# Reading a Binder Interface: A Serine Hydrolase Family Protein

The target is a serine hydrolase family protein from bacterial candidate phyla; the sequence used may be one domain of it.

Target sequence: MKKVFIIHGFEGSPNGGWRPWLMGELEKQEIYTCALSMPTPENPVCGEWVDEISRHIERNTNNGIYLVGHSLGASAILRYLESAQAKPISGAVLVSGPSEKNDNRKIDSFLDKNFNFEKIKSNCKRFSIIHGDNDQNVPIDNAKFLSQKLNDELIIVENGGHLNGSDGWFKLPQCLEALNKIMK

Starting binder, the first template: MAAFSRRLSPDRFDEFLRRNGARIEGPPRRVDDDLYIFPVRDRDDFLVTVFARRDDPDDFTFRSAF

Every structure and every outcome described here was computed, not measured in a laboratory.

## Binder strands 4 and 5

Round 1 made three swaps in the binder: F to V at position 46, A to R at position 65 and F to S at position 66. The trio was predicted to bind more weakly than the template, which stayed as it was. In the template, F46 on strand 4 lay against the target's R55, H56 and R59, while A65 and F66 on strand 5 rested on the target's Y32. The variant gave no reliable docking, so its new contacts can't be read. Losing two aromatic rings may have cost packing, but the swaps weren't separated.

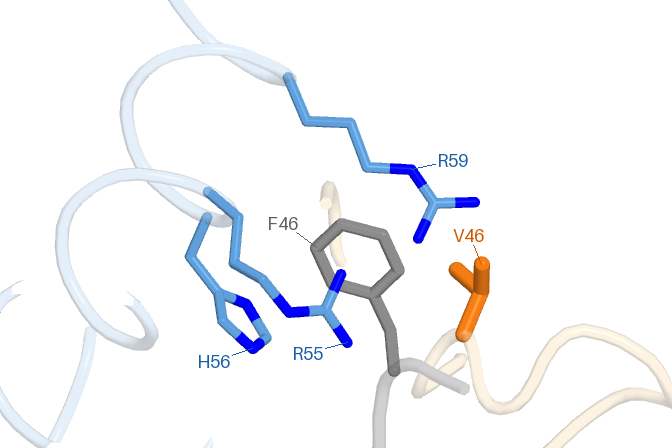
F to V at position 46, laid onto the earlier pose, with the old side chain in gray, the new one in orange and the target's R55, H56 and R59 in blue. Dashes in these pictures mark polar contacts in a single prediction; the text goes by what most predictions agree on, which may be fewer bonds.

Round 2 swapped S to G at position 64, on strand 5. This variant scored above the template, and G64 was carried forward. Both residues made only light contact with the target's Y32. Elsewhere, L35 gained packing against the target's G24, while D32, L47 and T49 each lost some packing. The contacts don't explain the gain.

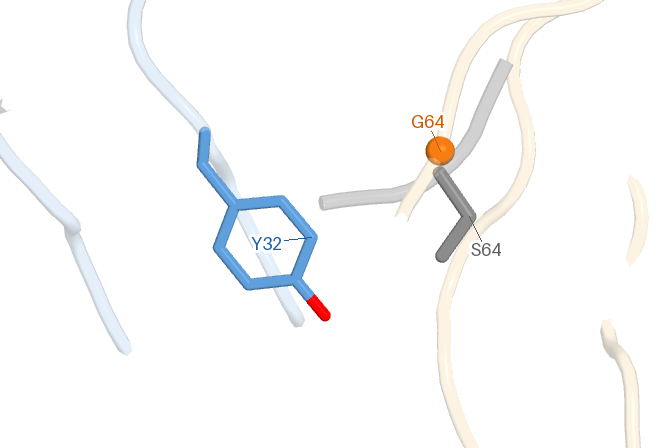
S to G at position 64, near the target's Y32.

## Position 49 and the strands around it

Round 3 swapped T to F at position 49, on strand 4. The predicted effect was negative, and T49 stayed. In the template, T49 lightly touched the target's M23, Y32, T33, C34 and A35. With F49 the binder docked differently, and the new ring held no lasting contact with the target. One inference is that the bulkier side chain didn't fit the original pose.

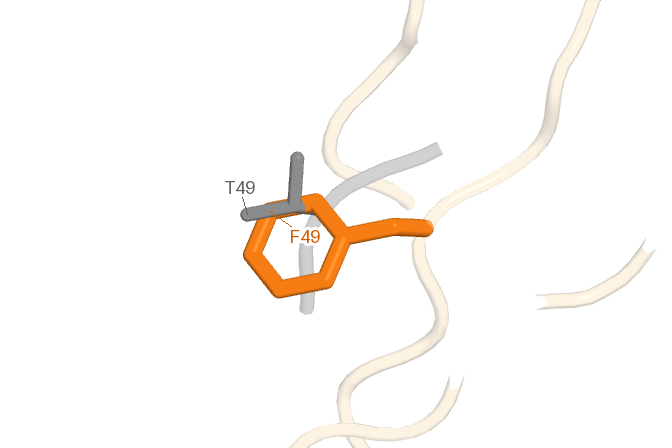
T to F at position 49, with the old binder laid onto the new pose; no target residue is close enough to be drawn.

Round 4 swapped F to W at position 46. This single change was predicted to destabilize the complex severely, so F46 stayed. The phenylalanine had packed against the target's R55, H56 and R59; with tryptophan, no dependable pose emerged. W is aromatic too, so its larger size is the likelier problem.

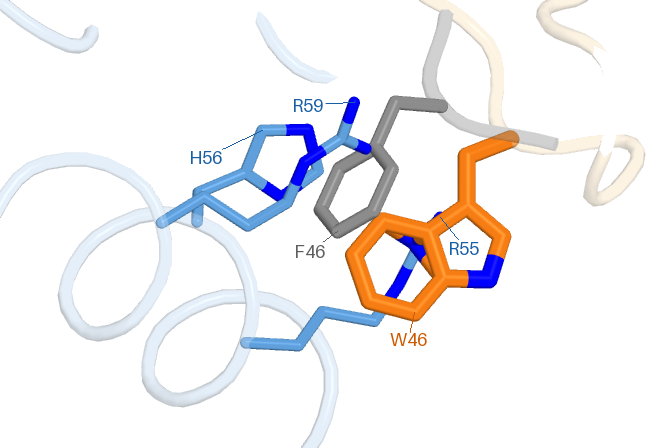
F to W at position 46, with the target's R55, H56 and R59.

Round 5 combined L to A at position 17, I to V at position 37 and T to F at position 49. The set scored far below the template and was dropped. L17, on helix 1, had no lasting target contact; I37, on strand 3, packed against the target's P20 and M23; T49 made its usual light contacts. The variant's docking was too uncertain to compare. Valine's smaller side chain may fill less space beside P20 and M23, though the blame can't be assigned to any one swap.

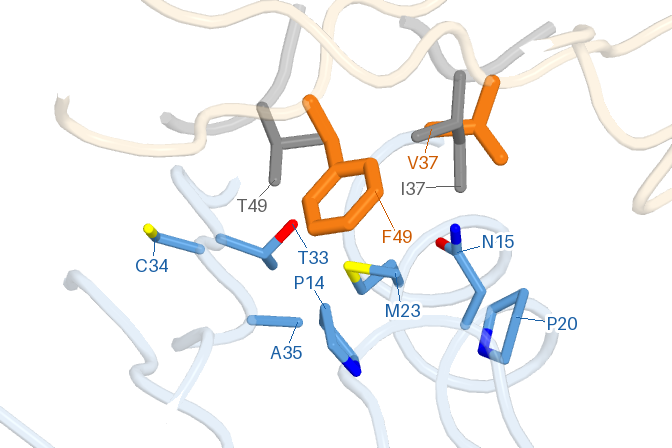
T to F at position 49 and I to V at position 37, with the target's P14, N15, P20, M23, T33, C34 and A35.

Round 6 combined R to A at position 6, L to A at position 17 and T to F at position 49. Together they were predicted to boost binding by a large margin, and all three were carried forward. Positions 6 and 17 had no lasting target contact before or after. F49, however, now packed against the target's P14, M23, C34 and A35, where threonine had only brushed the surface. A large nonpolar ring suits that mostly nonpolar patch, but F49 had lost when tried alone, so the credit belongs to the combination.

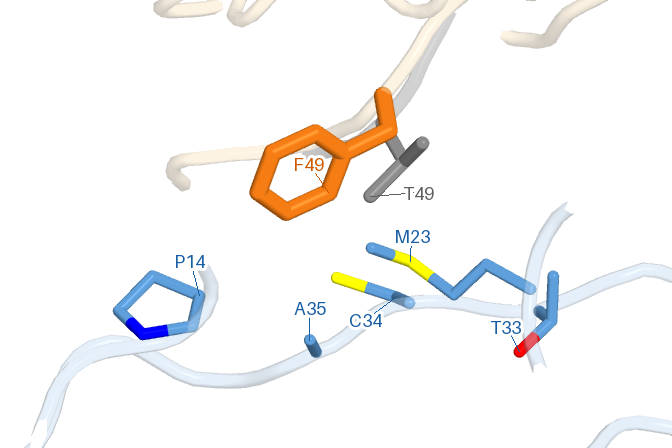
T to F at position 49, with the target's P14, M23, T33, C34 and A35.

Round 7 swapped D to S at position 42, F to L at position 49 and A to S at position 65. The variant was predicted to bind much more weakly, and the template was kept. There, D42 on strand 3 formed a salt bridge with the target's R59, F49 filled its nonpolar patch, and A65 lightly touched Y32. No trustworthy pose replaced these contacts. Serine has no charge to pair with R59, which may have contributed, as may either of the other swaps.

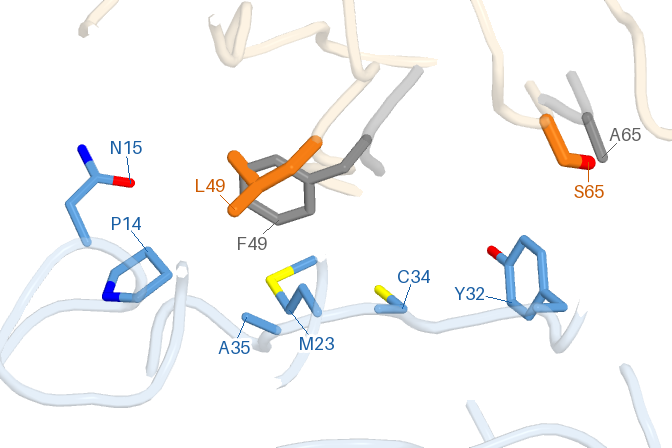
F to L at position 49 and A to S at position 65, with the target's P14, N15, M23, Y32, C34 and A35.

Round 8 swapped V to T at position 31, F to H at position 46 and F to Y at position 51. The predicted effect was strongly negative, and none of the three was kept. V31 on strand 2 had packed against the target's P20, F46 against R55, H56 and R59, and F51 on strand 4 against M23, E27 and T33. The variant's placement was unreliable. All three swaps add polarity to side chains that had been packing, a plausible shared weakness, though no single culprit was isolated.

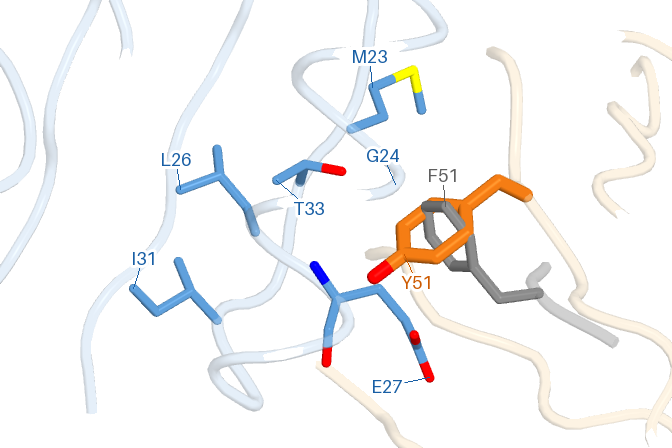
F to Y at position 51, with the target's M23, G24, L26, E27, I31 and T33.

## The strand edges and the E27–K28 face

Round 9 swapped L to Q at position 47, V to L at position 48 and A to L at position 65. The variant scored below the template, which didn't change. Q47 and L48, both on strand 4, kept light contacts much like those of the residues they replaced. L65 gained packing against the target's M1 and Y32. Since contact was largely kept or widened, the contacts don't explain the predicted loss.

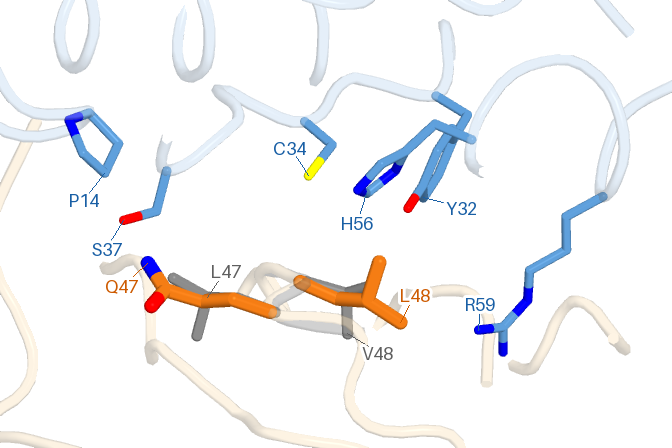
L to Q at position 47 and V to L at position 48, with the target's P14, Y32, C34, S37, H56 and R59.

Round 10 swapped V to L at position 31, L to R at position 35 and R to Y at position 63. It was predicted to diminish binding greatly, so the template stood. L31 still packed against the target's P20. R35, on strand 3, gained a salt bridge with the target's E27 and a hydrogen bond to the backbone of G24, but it also sat near the positively charged K28. Y63, on strand 5, replaced arginine's salt bridge to E27 with a hydrogen bond, and D32 lost its salt bridge with K28. Repulsion between R35 and K28 may have outweighed the new contacts.

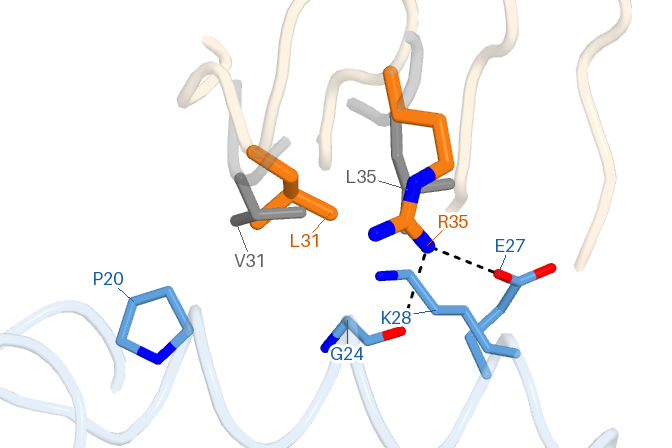
L to R at position 35 and V to L at position 31, with the target's P20, G24, E27 and K28.

## Binder positions without lasting target contact

Round 11 swapped D to R at position 11, on helix 1. This one change was predicted to destabilize the complex strongly, and D11 stayed. The aspartate had no lasting contact with the target, and the variant had no clear docking. The swap reverses a charge, but the contacts can't show why that mattered.

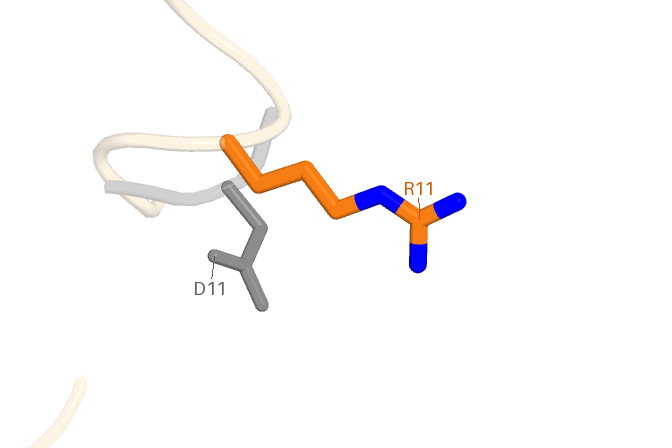
D to R at position 11, laid onto the earlier pose; no target residue is close enough to be drawn.

Round 12 swapped F to L at position 66, near the end of strand 5. The variant scored far below the template, so F66 was retained. In this template F66 no longer held steady contact with the target, and the leucine version gave no secure pose. The loss of an aromatic ring may matter within the binder itself, but that is only an inference.

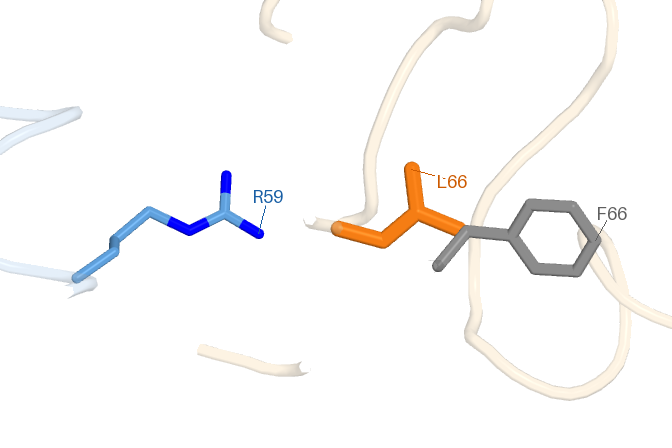
F to L at position 66, with the target's R59.

Round 13 swapped D to R at position 59, on strand 5. The predicted effect was positive, and the binder's R59 was carried forward. Neither aspartate nor arginine made lasting contact with the target, so the interface offers no explanation.

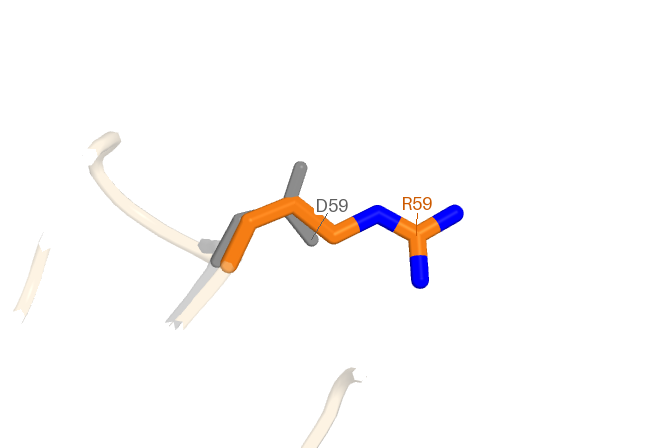
D to R at position 59; no target residue is close enough to be drawn.

## The middle of strands 3 and 4

Round 14 swapped L to Y at position 47. It was predicted to bind far more weakly, and L47 stayed. Leucine had made light contact with the target's P14, C34, S37 and H56; tyrosine left the docking unresolved. The larger, more polar side chain may not be accommodated there.

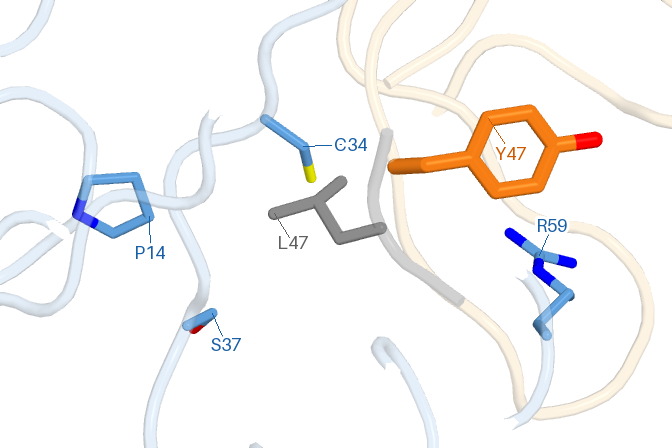
L to Y at position 47, laid onto the earlier pose, with the target's P14, C34, S37 and R59.

Round 15 swapped I to L at position 37. Despite its modest appearance, this swap was predicted to weaken the complex greatly, and I37 was kept. Isoleucine had packed against the target's P20 and M23, while the leucine variant produced no convincing pose. The two side chains are equally nonpolar and similar in size, so shape is the likeliest difference.

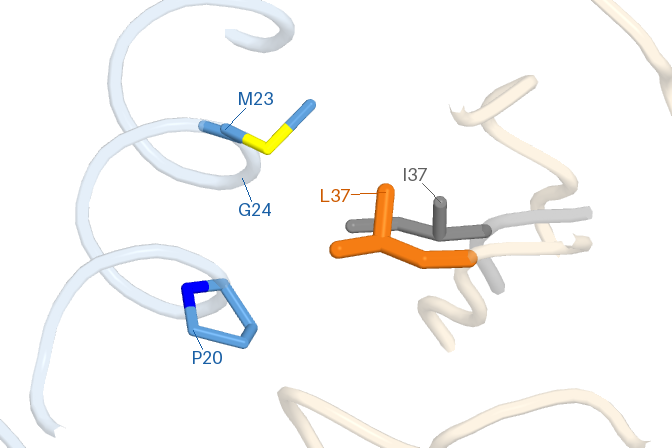
I to L at position 37, with the target's P20, M23 and G24.

Round 16 swapped M to A at position 1, L to V at position 47 and R to W at position 53. The variant scored level with the template, which was retained. A1 lost methionine's packing against the target's R59, and V47 kept only light contacts. W53, on strand 4, gained packing against the target's E27 and K28 and a hydrogen bond to E27. Gains and losses may simply have offset each other.

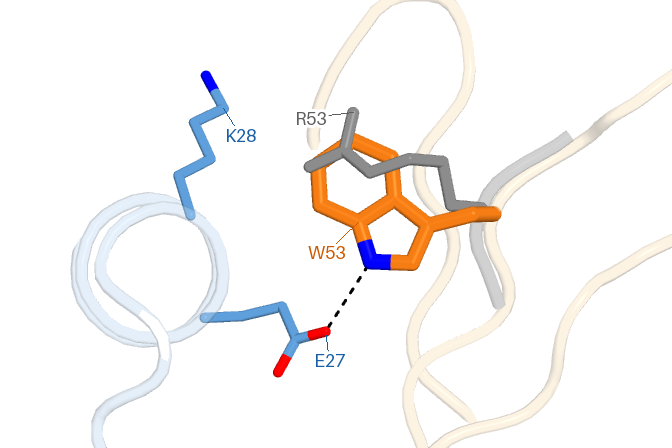
R to W at position 53, with the target's E27 and K28.

Round 17 swapped L to V at position 35, L to Q at position 47 and F to T at position 49. The set was predicted to diminish binding severely, and the template was unchanged. V35 lost leucine's packing against the target's G24, E27 and K28. T49 kept M23 and gained a hydrogen bond to the backbone of T33, but lost P14, C34 and A35. Q47 gained hydrogen bonds to the backbone of A35 and S37. The reduced nonpolar packing at positions 35 and 49 may have cost more than the new hydrogen bonds returned.

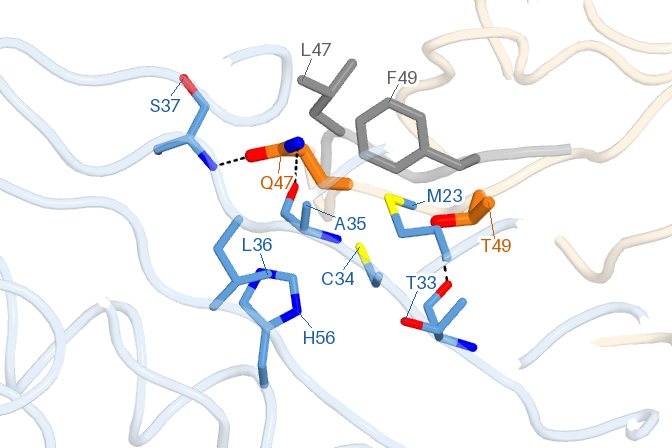
F to T at position 49 and L to Q at position 47, with the target's M23, T33, C34, A35, L36, S37 and H56.

## The complete complex

The best design overall was the template set in round 13. It carries A6, A17, F49, R59 and G64, and is predicted to bind far more tightly than the starting binder.

Final binder: MAAFSARLSPDRFDEFARRNGARIEGPPRRVDDDLYIFPVRDRDDFLVFVFARRDDPDRFTFRGAF

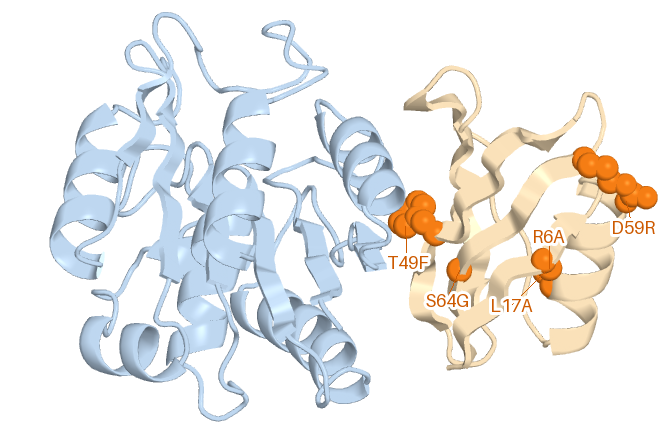
The whole final complex, with the target in pale blue, the binder in pale orange and the side chains that differ from the start as orange spheres.

## What this target wants from a binder

The predictions favor a nonpolar core with charged partners around it. At position 46 they favor phenylalanine against the target's R55, H56 and R59: tryptophan failed alone, and valine and histidine failed within groups. Position 37 favors isoleucine beside P20 and M23; leucine failed alone, valine only in company. Position 49 favors phenylalanine against P14, M23, C34 and A35, but only in the setting that included A6 and A17.

Leucine at position 35 and phenylalanine at position 51 also look worth keeping, though their replacements were tested only in groups. Position 47 tolerated valine in one mixed set, while tyrosine alone was strongly disfavored.

Around this core, the model pairs the binder's D42 with the target's R59, D32 with K28, and R63 with E27. Matching opposite charges is sensible here, and placing positive charge near K28 looks risky, but no single swap tested these pairs. Finally, residues without target contact still deserve care: D11 and F66 were each strongly preferred over the one replacement tried alone, and R59 on the binder helped for reasons the interface doesn't reveal.